Researcher: The target is the exonuclease domain of human ERI1 exoribonuclease 3: FLVLDFEATCDKPQIHPQEIIEFPILKLNGRTMEIESTFHMYVQPVVHPQLTPFCTELTGIIQAMVDGQPSLQQVLERVDEWMAKEGLLDPNVKSIFVTCGDWDLKVMLPGQCQYLGLPVADYFKQWINLKKAYSFAMGCWPKNGLLDMNKGLSLQHIGRPHSGIDDCKNIANIM

The starting minibinder is: MSRDEEDEILAMLLMIIYYILLKFLRKNNNGKMSEEEIRERAKKIAKRIYKALRKEREERRRRQ

Predicted starting complex, target first:
Amino acid sequence: FLVLDFEATCDKPQIHPQEIIEFPILKLNGRTMEIESTFHMYVQPVVHPQLTPFCTELTGIIQAMVDGQPSLQQVLERVDEWMAKEGLLDPNVKSIFVTCGDWDLKVMLPGQCQYLGLPVADYFKQWINLKKAYSFAMGCWPKNGLLDMNKGLSLQHIGRPHSGIDDCKNIANIM
Amino acid sequence: MSRDEEDEILAMLLMIIYYILLKFLRKNNNGKMSEEEIRERAKKIAKRIYKALRKEREERRRRQ
């Protein structure tokens, strides 16, 4: 399993386009549910290069963390290299992304790739929505995402809310 | 998407559902069931969910 949770540029009222600024992926062993490998990079935004105060407050990502970081195109190239290194491009290896909701892989990544004229790799086109899996198991929809799922399972929250890597750890802990 | 790929995705979804059910049942057991009884109950619930998801998938395919 490949746990993913983007952070992106944001504001109130919302900025357009939004741009990914944190790109975390956890590789989980499907038998043990233990973390076997981590991909984690920050991404330099280009259309709105200055992070808003709202974005920094929400995500904990400050300007120095994204300044001088690779572009989304370069980060996607490094994801593909990491996927190859982890043996995840082999058609005999069974893997799938797991996200909290559909936004990351249905909206955010495809939208930014379309804006930049970049292809979306085929492995990003299939995912399991953890909220849906939780709703099948628990019989209720987790309206507030990780907060509701952790509460319903009596799990303690890991790390900082709206940190992409910490939210990935919480997704991994729920599944 | 091929039927084999859909079957694999469904199987992986059920693995997640099963592990969530285990966590829930362990937390709410109050010592009444053994670990084996918890696992068996989670498997029964997951199997019922699997049958429902397969039935819905087959109905969707007939509409296409």

Modeller: Every structure and binding outcome here comes from computation rather than experiment.

Researcher: The first step is p.Asp7Leu/p.Tyr19His, in the binder's first helix. Asp7 has no stable target contact, while Tyr19 rests on target Met33 and hydrogen-bonds to the backbone of target Arg31. Is this variant predicted to bind less well than the start?

Modeller: No, about as well, so the start remains the running best. His19 keeps Met33 but loses the hydrogen bond. Binder Met15 leaves target Phe1 and Gly30, while binder Leu13 gains target Phe136 and binder Lys27 gains target Gly152 and Leu153. Gains and losses may cancel.

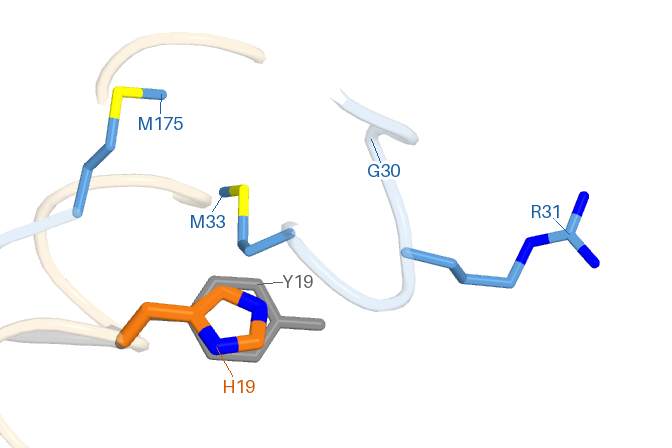
p.Tyr19His beside target Arg31 and Met33, with the old side chain gray, the new one orange and target residues blue. These views use one predicted model apiece and draw its polar contacts as dashes; some don't hold up in repeat predictions, and the text doesn't count them.

Researcher: Binder Met1, in a loop, touches target Gln126, and Ile45, in the binder's second helix, has no regular partner. Does p.Met1Leu/p.Ile45Lys leave predicted binding unchanged?

Modeller: Yes, essentially, and neither replacement is kept. Leu1 still meets Gln126, suggesting that another nonpolar side chain can serve there. Lys45 hydrogen-bonds to the backbone of target Ala137, with no evident net benefit.

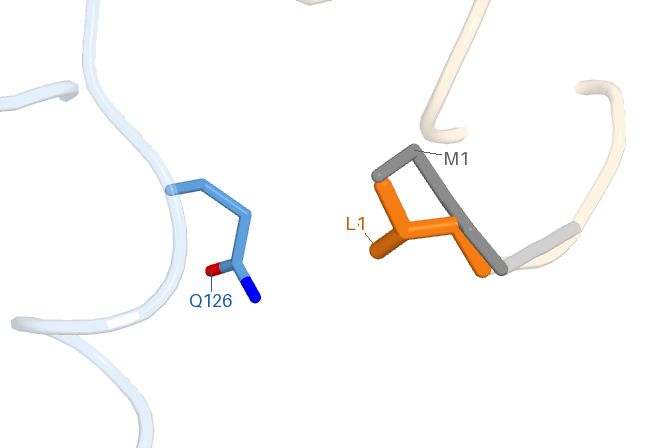
p.Met1Leu beside target Gln126.

Researcher: Binder Phe24 lies against target Met138, while Arg54 and Lys55, in the second helix, are off the interface. Does p.Phe24Ala/p.Arg54Lys/p.Lys55Arg make this a better binder?

Modeller: No, it is predicted to be no different, and the running best stands. Even alanine reaches Met138, so the ring appears dispensable, although new contacts from binder Lys27 to target Gly152 and Leu153 could be compensating.

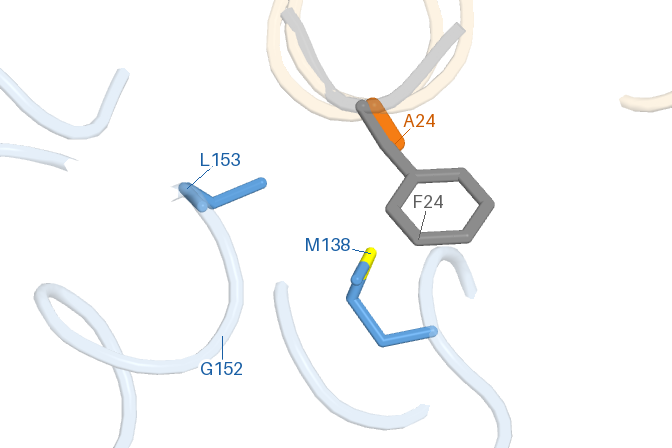
p.Phe24Ala with target Met138, Gly152 and Leu153.

Researcher: Binder Met15 touches target Phe1 and Gly30, and Tyr19 meets target Arg31 and Met33. Lys51 and Arg57, in the second helix, make no lasting contact. In which direction does p.Met15Ile/p.Tyr19His/p.Lys51Arg/p.Arg57Leu push binding?

Modeller: Upward, in the prediction, and this becomes the running best. Ile15 keeps only Phe1, His19 keeps only Met33, and the other two remain off the target. The contacts do not explain the gain, and no single replacement can take the credit.

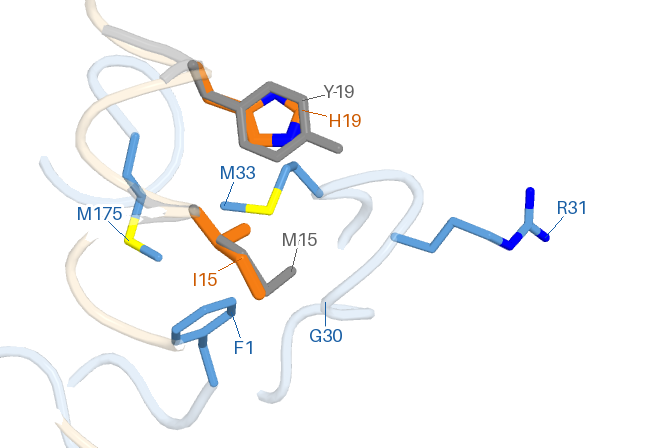
p.Met15Ile/p.Tyr19His with target Phe1, Gly30, Arg31 and Met33.

Researcher: Binder Ile15 now sits on target Phe1, and Phe24 on target Met138. Suppose I claim that p.Ile15Arg/p.Phe24Tyr binds better than the running best. Agree or disagree?

Modeller: Disagree; computed binding is about equal, so it is not adopted. Arg15 still touches Phe1, plausibly through the hydrocarbon part of its side chain. Tyr24 adds target Leu153, but binder Ile9 loses target Gln126.

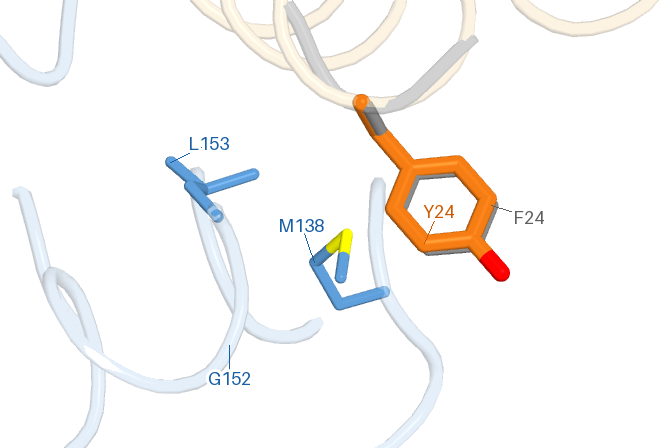
p.Phe24Tyr with target Met138, Gly152 and Leu153.

Researcher: Midway along the first helix, binder Ile17 nestles among target Ala133, Phe136 and Ala137, and His19 touches target Met33. Does p.Ile17Trp/p.His19Phe bind less well than the running best?

Modeller: Yes, far less well by prediction, and it is dropped. The binder has no reliable placement, so its new contacts cannot be read. Tryptophan may be too bulky where isoleucine fits closely against a target helix, though Phe19 could share the blame.

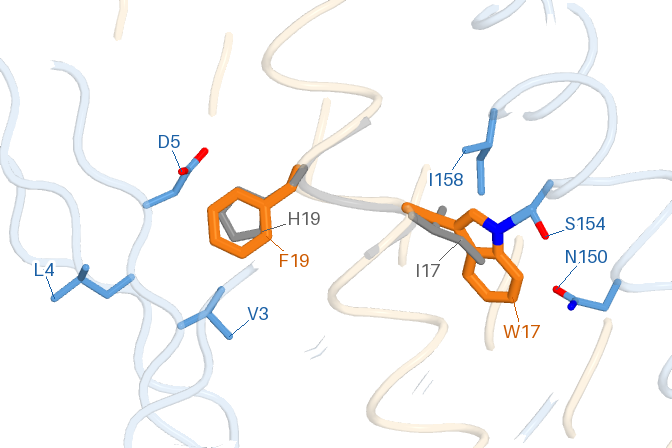
p.Ile17Trp/p.His19Phe, with the old binder laid onto the new pose, near target Leu4, Asn150 and Ile158.

Researcher: Binder Ile9 touches target Ile96 and Gln126, and binder Met12 touches target Phe1 and Ile96. Ile17 and Phe24 have the partners already described. Does p.Ile9Val/p.Met12Trp/p.Ile17Asn/p.Phe24Asn leave binding unchanged?

Modeller: No, predicted binding falls sharply, and the running best stays. Again the pose is too uncertain to interpret. Polar asparagines probably suit this greasy surface poorly, and Trp12 may crowd it. Both this step and the previous one replace Ile17, which suggests that it matters without isolating its effect.

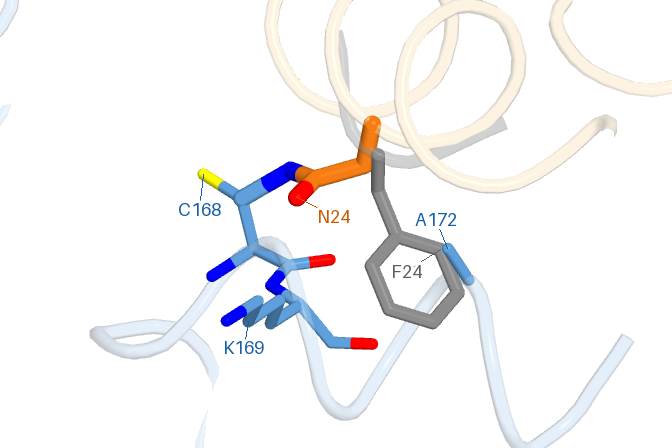
p.Phe24Asn, with the old binder laid onto the new pose, near target Cys168, Lys169 and Ala172.

Researcher: Late in the binder's first helix, Phe24 meets target Met138 and Lys27 meets target Ser154. Does p.Phe24Met/p.Lys27Met make a better binder?

Modeller: Yes, slightly, as modelled, and it becomes the running best. Met24 keeps Met138, Met27 spreads across target Gly152, Leu153 and Ser154, and binder Lys23 gains a hydrogen bond to the backbone of target Ile174. Flexible, uncharged side chains may help this end settle.

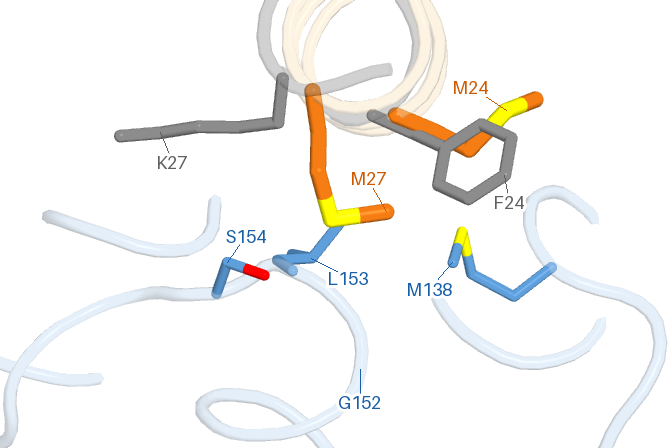
p.Phe24Met/p.Lys27Met with target Met138, Gly152, Leu153 and Ser154.

Researcher: Binder Met27 covers that stretch from Gly152 to Ser154, while Lys44, in the second helix, has no steady partner. Which way does p.Met27Ala/p.Lys44Arg push binding?

Modeller: Nowhere; the prediction stays about level, and neither is kept. Ala27 only grazes target Leu153 and Ser154, and Arg44 stays clear. Methionine's broader contact therefore seems to contribute little.

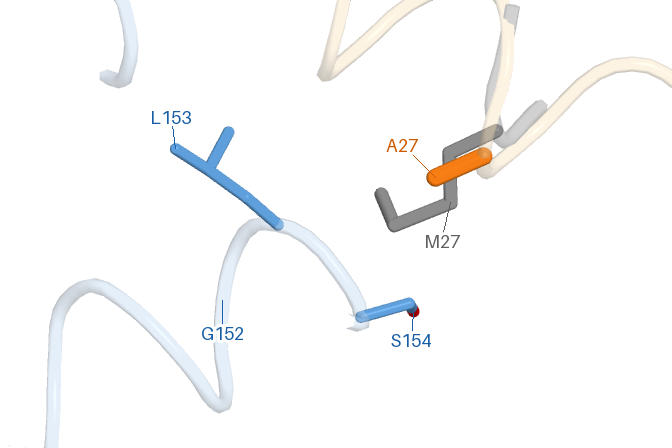
p.Met27Ala with target Gly152, Leu153 and Ser154.

Researcher: Take p.Glu5Gln/p.Met27Ala/p.Arg54Lys. It shortens the same methionine, and binder Glu5 and Arg54 have no consistent target contact. The claim is that it beats the running best. Do you agree?

Modeller: I agree; it is predicted to bind slightly better and becomes the running best. Ala27 again just brushes target Leu153 and Ser154, and neither Gln5 nor Lys54 engages the target. The contacts leave this gain unexplained, and the same alanine brings none in the previous step.

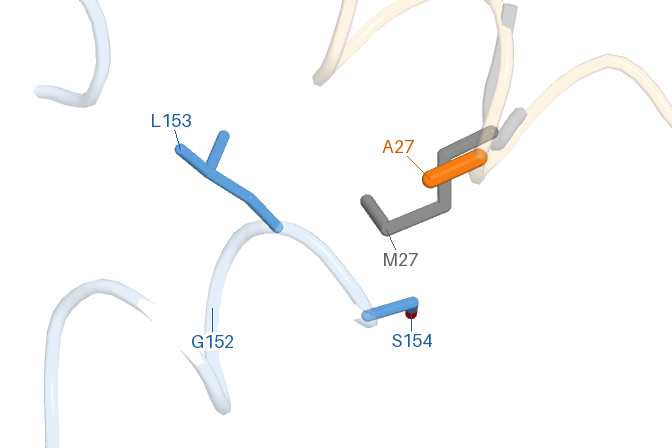
p.Met27Ala beside target Gly152, Leu153 and Ser154.

Researcher: Binder Leu13 rests on target Ile128 and Ala133, and Met24 on target Met138. Does p.Leu13Glu/p.Met24Ala bind less well than the running best?

Modeller: No, about as well in the model, though it is not carried forward. Glu13 keeps Ile128 but loses Ala133, and Ala24 still reaches Met138. Position 13 may lie near enough to the rim for a charged tip to stay in water.

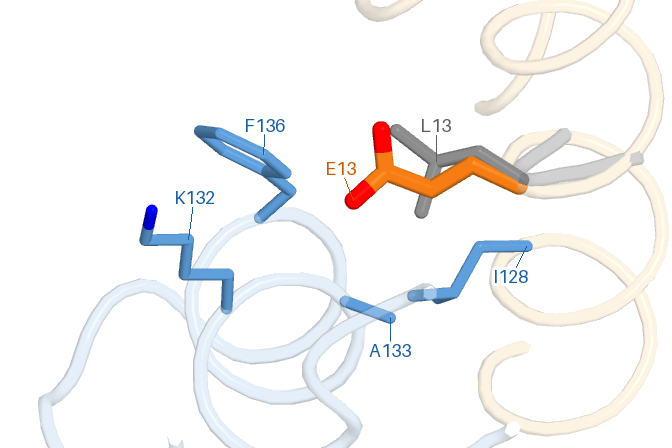
p.Leu13Glu with target Ile128, Lys132, Ala133 and Phe136.

Researcher: Asn28, in the binder's first helix, and Glu37 and Ala52, in its second, all lack stable target contacts. Does p.Asn28Ala/p.Glu37Gln/p.Ala52Gly leave binding unchanged?

Modeller: Yes, expected binding is much the same, and the running best holds. The new residues also stay off the target. Binder Glu8 loses its salt bridge to target Lys94, which suggests that this pairing is not essential.

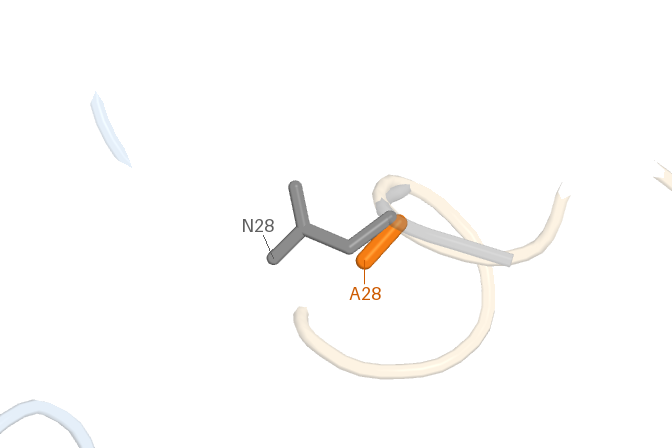
p.Asn28Ala, with no target residue close enough to draw.

Researcher: Next, p.Asp7Leu/p.Leu13Glu/p.Met24Ala/p.Lys55Arg revisits Leu13, on target Ile128 and Ala133, and Met24, on target Met138. Binder Asp7 and Lys55 lie outside the interface. Does it make a better binder?

Modeller: No, the prediction is no different, and it is set aside. Glu13 again keeps only Ile128, Ala24 keeps Met138, and Leu7 and Arg55 find no partner. This supports reading positions 13 and 24 as tolerant.

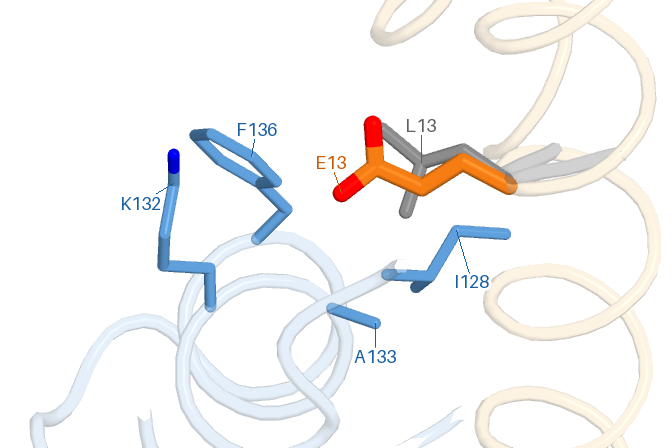
p.Leu13Glu beside target Ile128, Lys132, Ala133 and Phe136.

Researcher: Neither Lys47 nor Ala52, in the binder's second helix, holds on to the target. In which direction does p.Lys47Met/p.Ala52Gly push binding?

Modeller: Computed binding stays put, as does the running best. Both positions remain out of contact. Elsewhere, binder His19 gains target Met175 while binder Ile17 loses target Ala137, shifts that may offset each other.

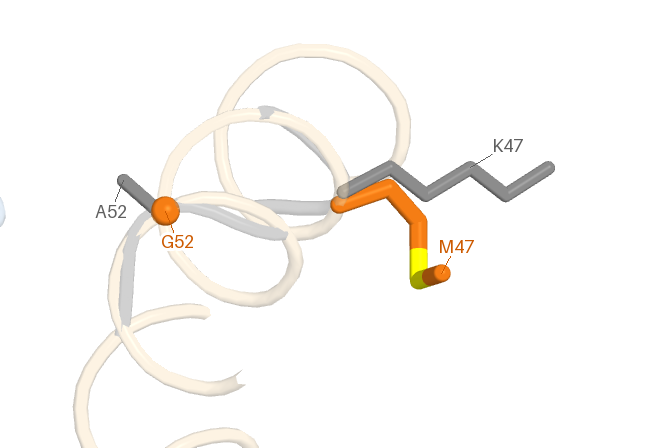
p.Lys47Met/p.Ala52Gly, with no target residue near enough to show.

Researcher: Binder Met1 leans on target Gln126, and binder Glu37 has no target partner. Claim: p.Met1Gln/p.Glu37Gln is a better binder than the running best. Agree or disagree?

Modeller: Disagree; it is predicted to bind worse and is discarded. Gln1 loses Gln126, and although binder Gln5 now touches and hydrogen-bonds to that residue, this apparently does not compensate. Gln37 makes no contact and is tolerated in an earlier combination, so losing the nonpolar side chain at position 1 is the likelier cause. That fits leucine being acceptable there.

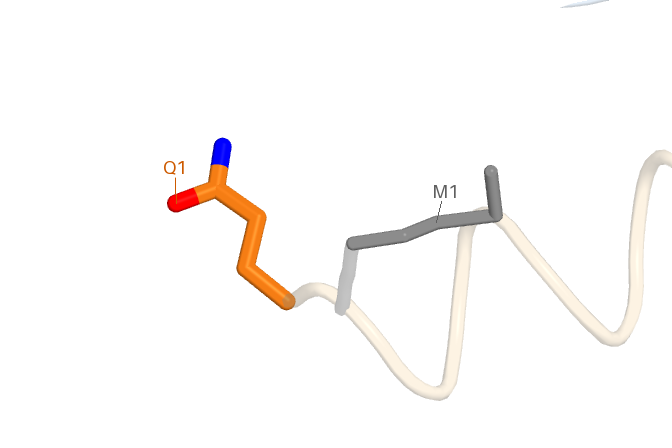
p.Met1Gln, with the old binder laid onto the new pose and no target residue close enough to draw.

Researcher: Binder Met24 touches target Met138, binder Ala27 skims target Leu153 and Ser154, and binder Ala52 is off the interface. Does p.Met24Ala/p.Ala27Val/p.Ala52Gly bind less well than the running best?

Modeller: Yes, slightly less well in the prediction, so it is not kept. Ala24 retains Met138 and Val27 sits on Ser154, but binder Lys23 loses its hydrogen bond to the backbone of target Ile174. Valine and glycine both favor helices less than alanine does, which may loosen the binder. Ala24 and Gly52 each appear in neutral steps, pointing to Val27 or the combination.

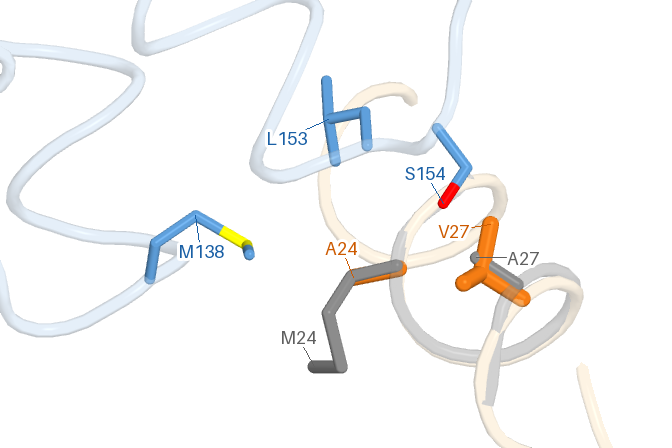
p.Met24Ala/p.Ala27Val with target Met138, Leu153 and Ser154.

Researcher: Which design is best overall?

Modeller: The one carrying p.Glu5Gln/p.Met15Ile/p.Tyr19His/p.Phe24Met/p.Lys27Ala/p.Lys51Arg/p.Arg54Lys/p.Arg57Leu. It has a confidently modelled interface and is predicted to bind far better than the start: MSRDQEDEILAMLLIIIYHILLKMLRANNNGKMSEEEIRERAKKIAKRIYRALKKELEERRRRQ

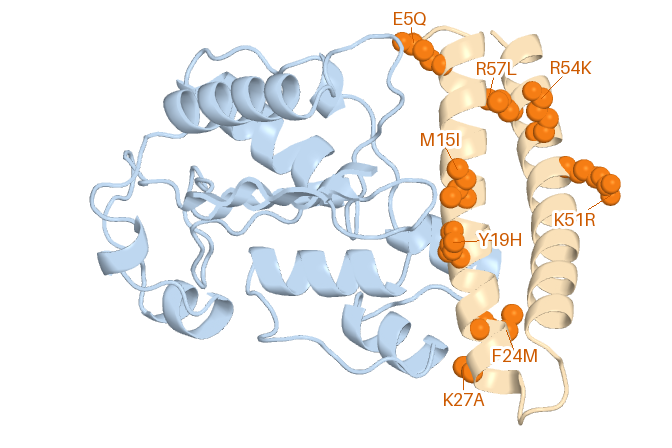
The whole final complex, with the target pale blue, the binder pale orange and side chains that differ from the start as orange spheres.

Researcher: What does this target want from a binder?

Modeller: The predictions favor a helix with a continuous nonpolar face. Binder Ile9, Met12, Ile15 and Ile16 cover the target patch around Phe1, Ile96, Val98 and Ile128. Binder Ile17, Ile20 and Leu21 cover the target helix around Ala133 and Ala137, while binder Ile49 and Leu53 meet target Phe136. At one end, methionine or leucine at position 1 suits target Gln126; at the other, binder Lys23 hydrogen-bonds to the target backbone from Asn173 to Met175. Several of these positions are never varied, so their importance is inferred from contacts alone.

Binder positions 13, 15, 19, 24 and 27 accept more variety, and extra contacts there do not reliably help. The predictions argue against glutamine at position 1, against combinations that put bulky or polar residues at and around Ile17, and, more mildly, against combining helix-weakening replacements.